Biochemist: The target is a cupin from Polynucleobacter.

Target sequence: MNKDRFLQELSRLGYPDPVEVTQPPGGHLDSHTHPFAVRALVVDGYIEIESQDGLRKYEAGDMFELAYEQSHSEAYGPTGVKYLASRKK

Starting antibody Fv, with each chain numbered sequentially: VH: EVQLVQSGAEVKKPGSSVKVSCKASGGTFEVFIISWVRQAPGQGLEWMGGYRQIRRTANYAQKFQGRVTITADESTSTAYMELSSLRSEDTAVYYCARMDRFITYDPGDTEIKKFYWGQGTLVTVSS VL: DIQMTQSPSSLSASVGDRVTITCRASQSIDDDLNWYQQKPGKAPKLLIYDATTLQSGVPSRFSGSGSGTDFTLTISSLQPEDFATYYCQQDDELYSTFGQGTKLEIK

A model of the two together, with the target as the first chain:
Amino acid sequence: MNKDRFLQELSRLGYPDPVEVTQPPGGHLDSHTHPFAVRALVVDGYIEIESQDGLRKYEAGDMFELAYEQSHSEAYGPTGVKYLASRKK
Amino acid sequence: EVQLVQSGAEVKKPGSSVKVSCKASGGTFEVFIISWVRQAPGQGLEWMGGYRQIRRTANYAQKFQGRVTITADESTSTAYMELSSLRSEDTAVYYCARMDRFITYDPGDTEIKKFYWGQGTLVTVSS
Amino acid sequence: DIQMTQSPSSLSASVGDRVTITCRASQSIDDDLNWYQQKPGKAPKLLIYDATTLQSGVPSRFSGSGSGTDFTLTISSLQPEDFATYYCQQDDELYSTFGQGTKLEIK
Repeated sequence: MNKDRFLQELSRLGYPDPVEVTQPPGGHLDSHTHPFAVRALVVDGYIEIESQDGLRKYEAGDMFELAYEQSHSEAYGPTGVKYLASRKK
Repeated sequence: EVQLVQSGAEVKKPGSSVKVSCKASGGTFEVFIISWVRQAPGQGLEWMGGYRQIRRTANYAQKFQGRVTITADESTSTAYMELSSLRSEDTAVYYCARMDRFITYDPGDTEIKKFYWGQGTLVTVSS
Repeated sequence: DIQMTQSPSSLSASVGDRVTITCRASQSIDDDLNWYQQKPGKAPKLLIYDATTLQSGVPSRFSGSGSGTDFTLTISSLQPEDFATYYCQQDDELYSTFGQGTKLEIK
């Protein structure tokens, strides 16, 4: 998915403009939740997300979403990850 | 790490237009805003308008609506502000300012803003 | 349009004094409030964003408080380099308005 289409989807779904997120090489976050839903577009590197749906890898051009308060953990590739994230409360 | 360099000072006649440039060097973030702020001699700061890079849209203060145009050229990392129908009260220093917004993994997904200012461009409008 | 009103317009203080400057918005702006310091001939310098967040590299004697319509910048112990003009700014990333400024002079 390209950036323009991602932004159109955010507007259509009532999501706010995204922020840029950068995560360190080889880093991780243990299982946690957010008081918001997430829709994100990976721009560089990759992120692995583990949830009740299993482990999934998202690379540049991939979108991922997290529901409001969805439990998950995160791990980043050897160059880290950069993604555009919209957070809907 | 981001540096903003503005075009040089200008002297203009009433009724003309001025176009000030603001070139960014450094910075890798796609989510940023460029604002244009002016300051007349001995006066306060006045926001003229801003440009949101992620949506490629500009917004203007009501006072300047119809006289100001803010644009950007992504290929040269340069923003522009054009003010038309100049009057003597438009004599001021014109600043570009940039705000980058991003998240770092400091505890709790903290949103961070970084602010950068150009050196200012003096525009003198005299008859 | 949102109006931002600063108080006082000017004040004189001595090194070591605690100084407070207030800013009032004409309507609620949540925490969308920045504070700037400006010295003559220089571009403004951001001190505090989002009402309370201290910018990296800004001395800890500066602090911000408030939300909604009433905001305060505090300098806990005034230093010689703090004599400047201070501005608040409402900024919701679409539109912005500055306060008229507060000139802080040495007594």

Structural biologist: All structures and binding effects here are model predictions, so experiments could show something different.

Biochemist: What does H:E30Y/H:R52H/H:R55H do? H: and L: mark the antibody's heavy and light chains, and target residues have no prefix.

Structural biologist: Predicted affinity is lower. H:E30 in CDR-H1 forms a salt bridge with K3, and both CDR-H2 arginines pair with D17. The tyrosine reaches V43 and L84, and H:H55 hydrogen-bonds to D17, but that apparently cannot replace the lost charge pairs. We keep the starting sequence.

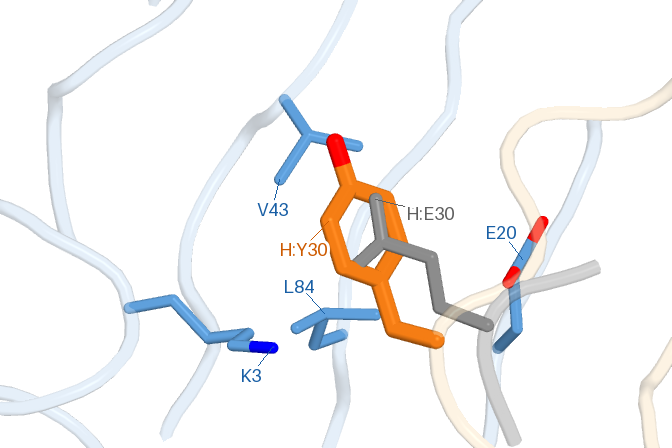
H:E30Y near K3, E20, V43 and L84, with the old side chain gray, the new one orange and target residues blue. In every panel, a dashed line is a polar contact in that particular model; the text follows the consensus of the predictions, so the two can differ.

Biochemist: And H:I54W/H:R101L?

Structural biologist: This design is far less likely to bind, by the model. In the parent sequence, H:I54 rests against L7 and P18, and H:R101 against V19. Tryptophan may be too bulky, but no reliable pose emerges to check that.

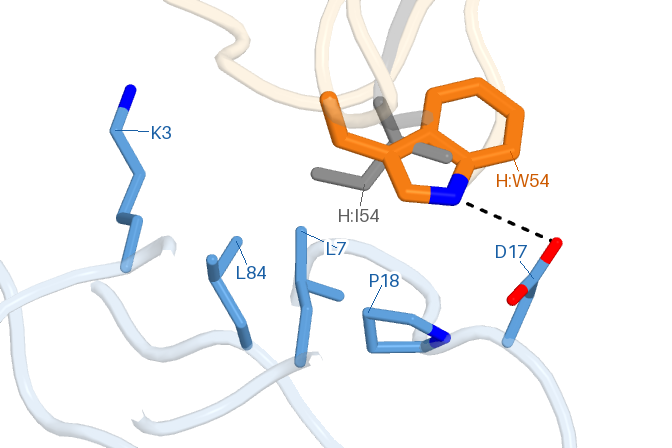
H:I54W with K3, L7, D17, P18 and L84.

Biochemist: What about H:D109L/H:E111D in CDR-H3?

Structural biologist: The modelled interaction gets stronger. H:L109 gives up the aspartate's hydrogen bond to H34 but lies against both the H34 and F36 rings, while its backbone bonds to R87. H:D111 trades contact with V19 for a salt bridge to R87. A nonpolar group by the rings and an acid by the arginine both make chemical sense, and both changes carry forward.

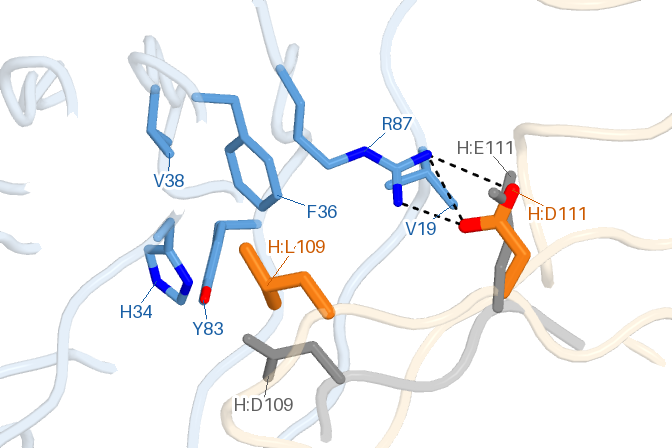
H:D109L/H:E111D with V19, H34, F36 and R87.

Biochemist: How does H:R55H/H:P107V/H:L109P fare?

Structural biologist: Predicted affinity is much lower. H:P109 loses the ring contacts and, having no backbone NH, cannot donate a hydrogen bond. H:V107 leaves the proline's place by L29 and H32 for F36, Y83, A85 and R87, suggesting a rearranged loop. H:H55 also loses the arginine's contact with L7.

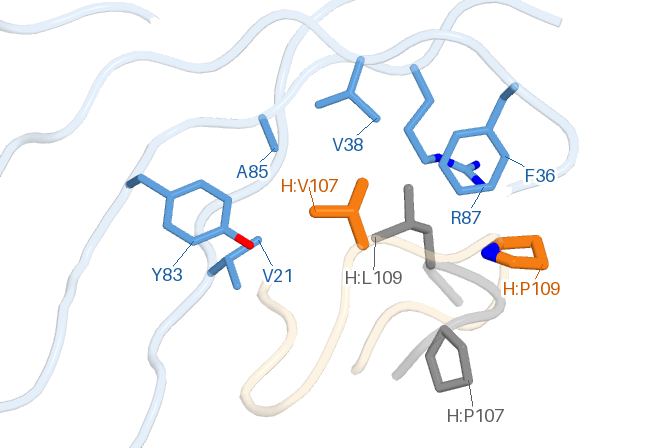
H:P107V/H:L109P near F36, Y83, A85 and R87, with the old binder laid onto the new pose.

Biochemist: What happens with H:F29Y/H:R52D/H:D106Y?

Structural biologist: It is far inferior by the score. The model cannot place it with confidence, so only the old contacts guide us: H:F29 lies against E20, H:D106 grazes Q23 and L29, and H:R52 pairs with D17. Putting an acid opposite D17 could well cause repulsion.

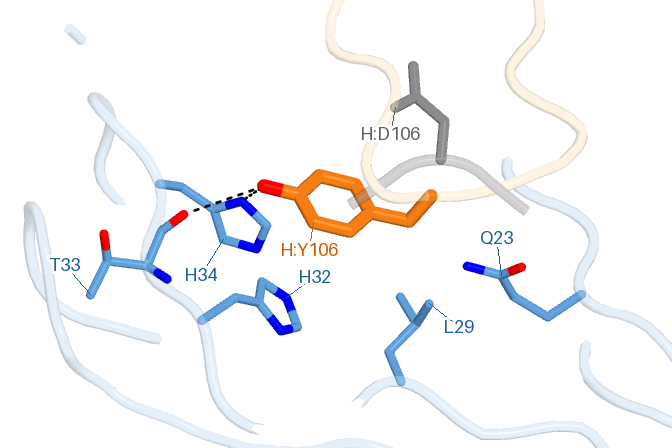
H:D106Y with Q23, L29, H32 and H34.

Biochemist: And H:F29L/H:T104L?

Structural biologist: That is expected to enhance affinity, and it becomes the parent sequence. H:L29 touches E20 as the phenylalanine does. H:L104 exchanges a hydrogen bond to the T22 backbone for packing against that residue, and neighbouring H:Y105 gains a backbone-to-backbone bond with T22. CDR-H3 may now lie better along this target strand, though neither change is tested alone.

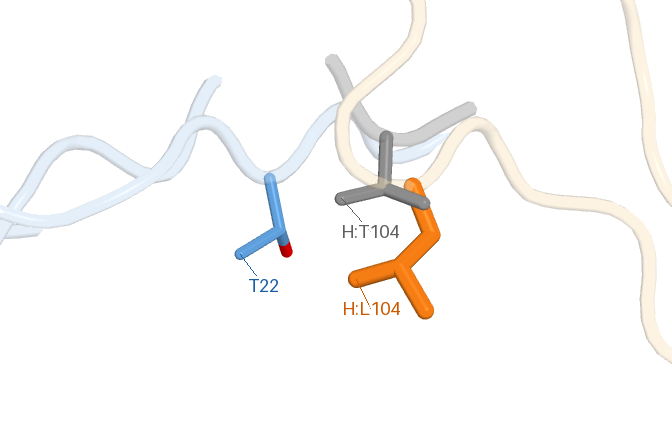
H:T104L beside T22.

Biochemist: What comes of H:V31S/H:I103Y/H:L109K?

Structural biologist: The modelled interaction gets weaker, and the pose shifts. H:S31 still touches V19. H:Y103 reaches A85 and R87 but lacks the isoleucine's backbone bonds to E20 and T22, while H:K109 loses the leucine's packing on V21, H34 and F36. The larger ring may disturb the strand pairing, and lysine probably suits that patch poorly.

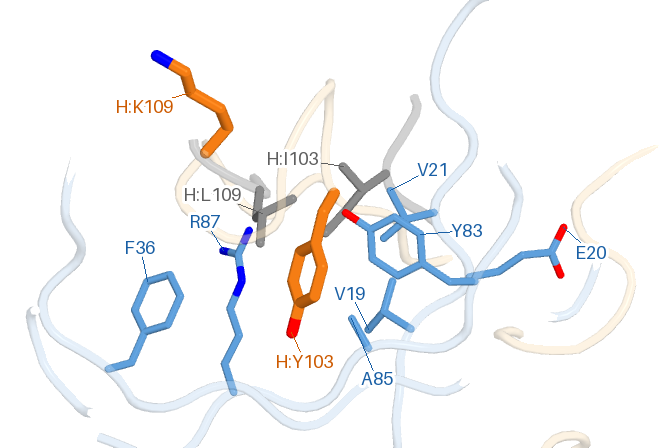
H:I103Y/H:L109K with V19, E20, V21, F36 and R87.

Biochemist: What about H:F102R/H:D106N?

Structural biologist: Predicted affinity is lower. Either residue at H:102 only brushes the target, and H:N106 keeps the aspartate's backbone bond to Q23. The contacts don't explain the drop.

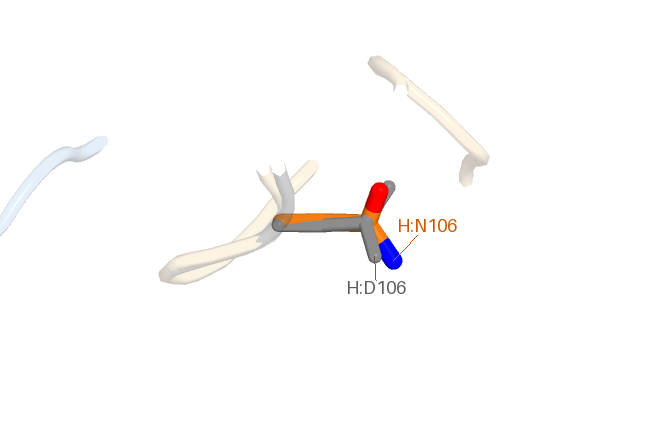
H:D106N, with no target residue close enough to be drawn.

Biochemist: And H:I103Q/H:D111E?

Structural biologist: Together they are expected to reduce affinity greatly. H:Q103 keeps the backbone pairing and adds a hydrogen bond to R87, but loses V19. H:E111 has the aspartate's charge yet forms no salt bridge with R87, so side-chain length seems to matter there.

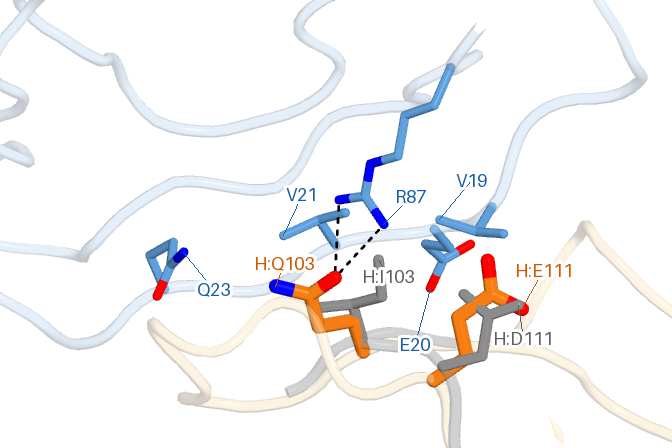
H:I103Q/H:D111E with V19, E20, V21 and R87.

Biochemist: How does H:F102P/H:P107R/H:L109S turn out?

Structural biologist: By the model, it is much less likely to bind. H:P102 loses an already faint contact, H:R107 only skims L29 where proline sits against it, and little H:S109 hardly reaches H34 and F36. Lost packing is a plausible cause, and removing one proline while adding another may also reshape the loop.

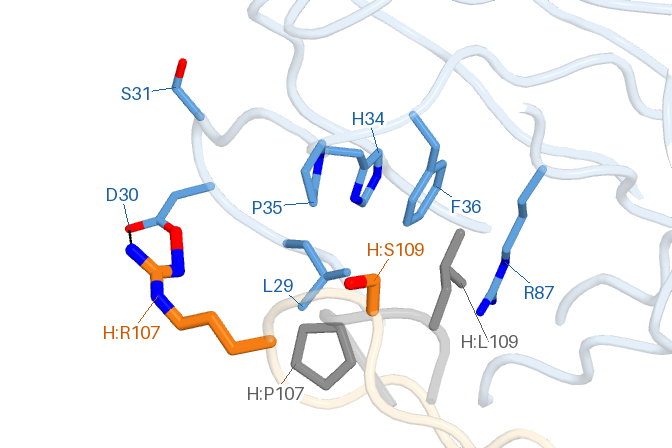
H:L109S/H:P107R with L29, D30, H34, F36 and R87.

Biochemist: What does H:I34Y/H:R55M/H:F102Y do?

Structural biologist: Predicted affinity is higher, so all three carry forward. H:M55 keeps the contact with L7 but surrenders the arginine's hydrogen bonds and its salt bridge to D17, so that charge pair is dispensable in this combination. H:34 has no steady target contact before or after, and H:102 stays marginal. The contacts leave the source of the gain unclear.

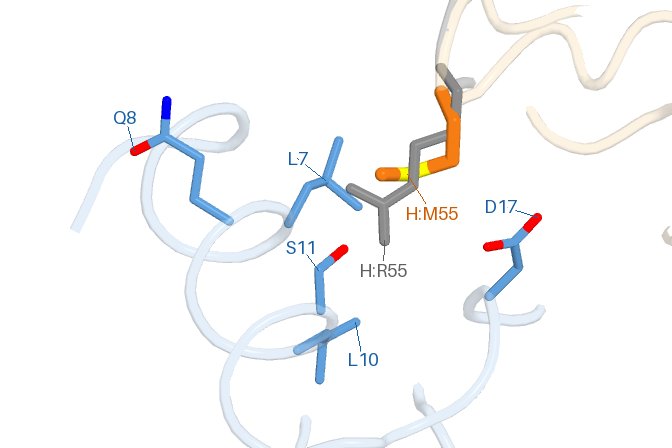
H:R55M with L7, S11 and D17.

Biochemist: And H:L29I/H:E30D/H:Y102F?

Structural biologist: This design is inferior by the score. H:29 and H:102 remain at the fringe of the interface. H:D30 loses the salt bridge to K3 while staying near the like-charged E20. The shorter acid may keep the repulsion without reaching its partner.

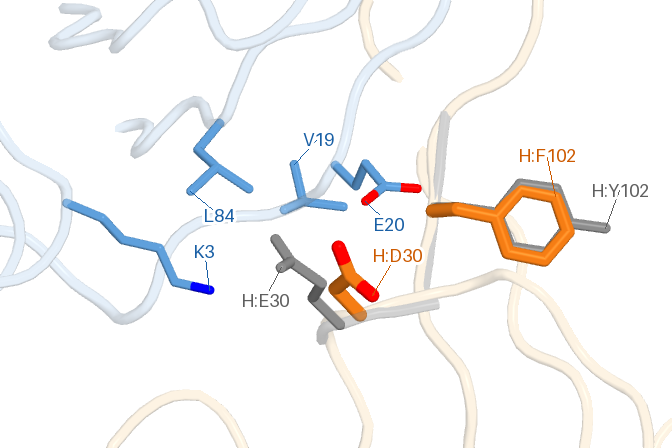
H:E30D/H:Y102F with K3, V19, E20 and L84.

Biochemist: What about H:L29H/H:I103L?

Structural biologist: The modelled interaction gets much weaker. H:H29 gains a hydrogen bond to E20, and H:L103 preserves the backbone pairing and the V21 contact. However, both H:L103 and H:V31 lose touch with V19. Isoleucine's branching close to the backbone may fit this strand in a way that its isomer cannot.

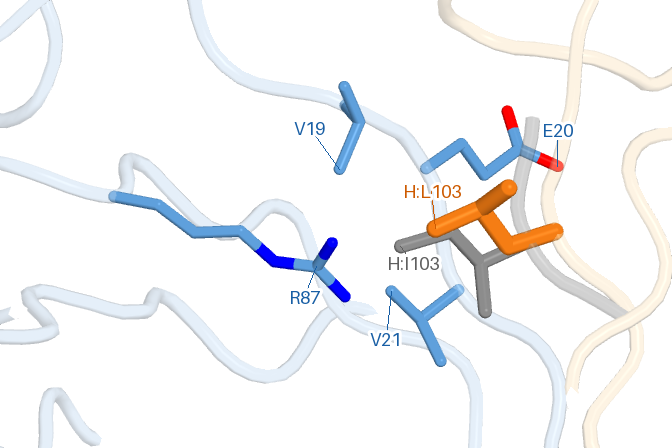
H:I103L with V19, E20, V21 and R87.

Biochemist: How does H:I33T/H:K114H/L:L94K fare?

Structural biologist: It is more likely to bind, by the model, and becomes the parent sequence. None of these positions steadily touches the target, before or after. Neighbouring L:E93 in CDR-L3 now meets P16 and hydrogen-bonds to the D17 backbone, despite the nearby like charge. The effect looks indirect, perhaps through loop positioning.

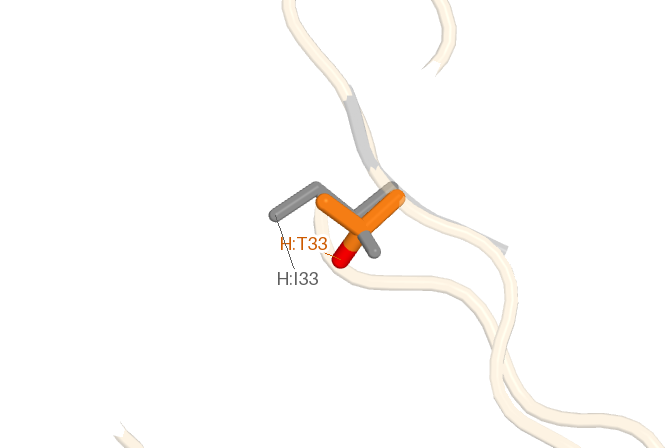
H:I33T, with no target residue close enough to be drawn.

Biochemist: And H:M55V/H:Y105L/H:G108D?

Structural biologist: These are expected to reduce affinity. H:V55 touches D17 instead of L7, and H:L105 keeps its backbone bond to T22 but no longer packs against it. H:D108, like the glycine, only grazes H34 and F36. The smaller side chains at H:55 and H:105 may leave useful surface uncovered.

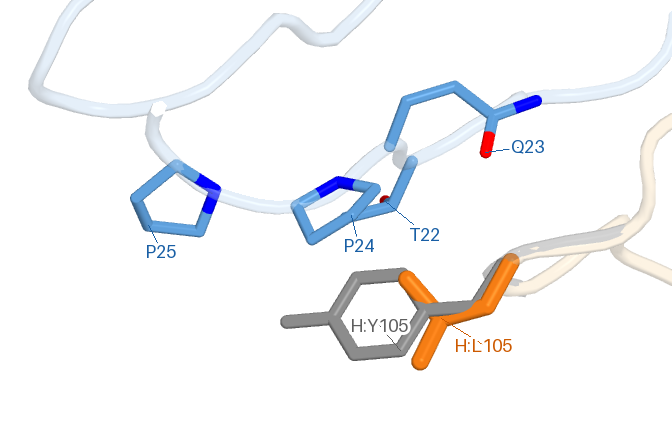
H:Y105L with T22, Q23, P24 and P25.

Biochemist: What happens with H:R56D/H:I103Q/H:D106G?

Structural biologist: Predicted affinity is far lower. H:D56 loses the arginine's slight contact with D4, while H:G106 retains the backbone bond to Q23. Glutamine at H:103 again gains R87 and loses V19, and H:L109 comes away from V21 and H34. New hydrogen bonds elsewhere apparently fail to make up for that packing.

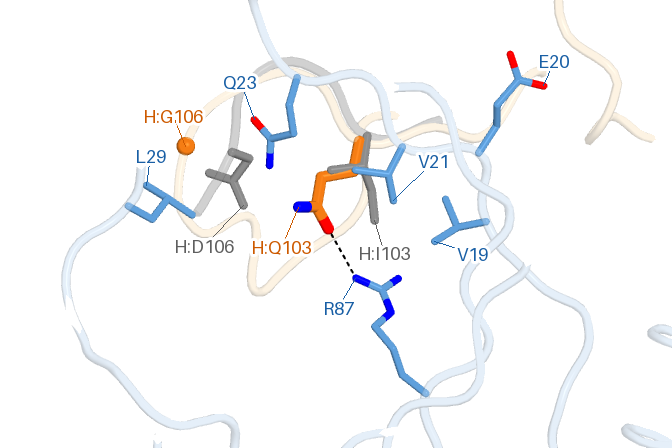
H:I103Q/H:D106G with V19, V21, Q23, L29 and R87.

Biochemist: Which design is best overall?

Structural biologist: The one that adds H:I33T/H:K114H/L:L94K to the earlier H:D109L/H:E111D, H:F29L/H:T104L and H:I34Y/H:R55M/H:F102Y. Its predicted affinity is far higher than the starting antibody's, and its interface is modelled with confidence.

Final sequence: VH: EVQLVQSGAEVKKPGSSVKVSCKASGGTLEVFTYSWVRQAPGQGLEWMGGYRQIMRTANYAQKFQGRVTITADESTSTAYMELSSLRSEDTAVYYCARMDRYILYDPGLTDIKHFYWGQGTLVTVSS VL: DIQMTQSPSSLSASVGDRVTITCRASQSIDDDLNWYQQKPGKAPKLLIYDATTLQSGVPSRFSGSGSGTDFTLTISSLQPEDFATYYCQQDDEKYSTFGQGTKLEIK

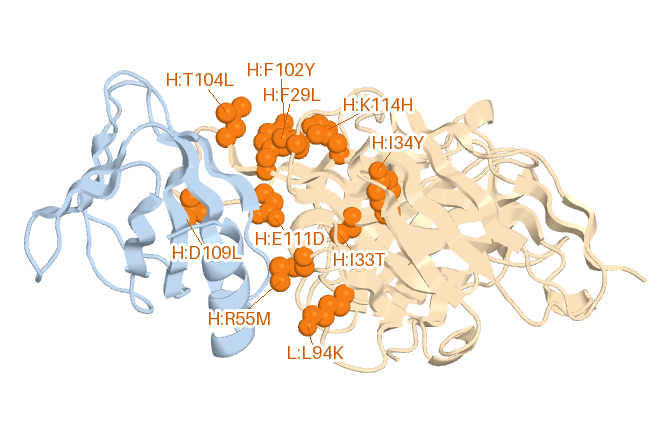
The final complex, with the target pale blue, the antibody pale orange and side chains that differ from the start as orange spheres.

Biochemist: So what does this target want from a binder?

Structural biologist: The predictions favor a CDR-H3 that pairs its backbone with E20 and T22 and covers the nearby side chains. That means isoleucine at H:103 over V19 and V21, leucine at H:104 and tyrosine at H:105 against T22, proline at H:107 on L29, and leucine at H:109 against H34 and F36. Nonpolar H:I54 and H:M55 cover L7. Around these sit salt bridges from H:E30 to K3, H:R52 to D17 and H:D111 to R87.

The model disfavors designs that replace H:I103, even with leucine, put lysine, serine or proline at H:109, lose L7 at H:55, remove the H:52 arginine, or alter the length of the acids at H:30 and H:111. Every design combines several changes, so these preferences for individual residues remain inferences.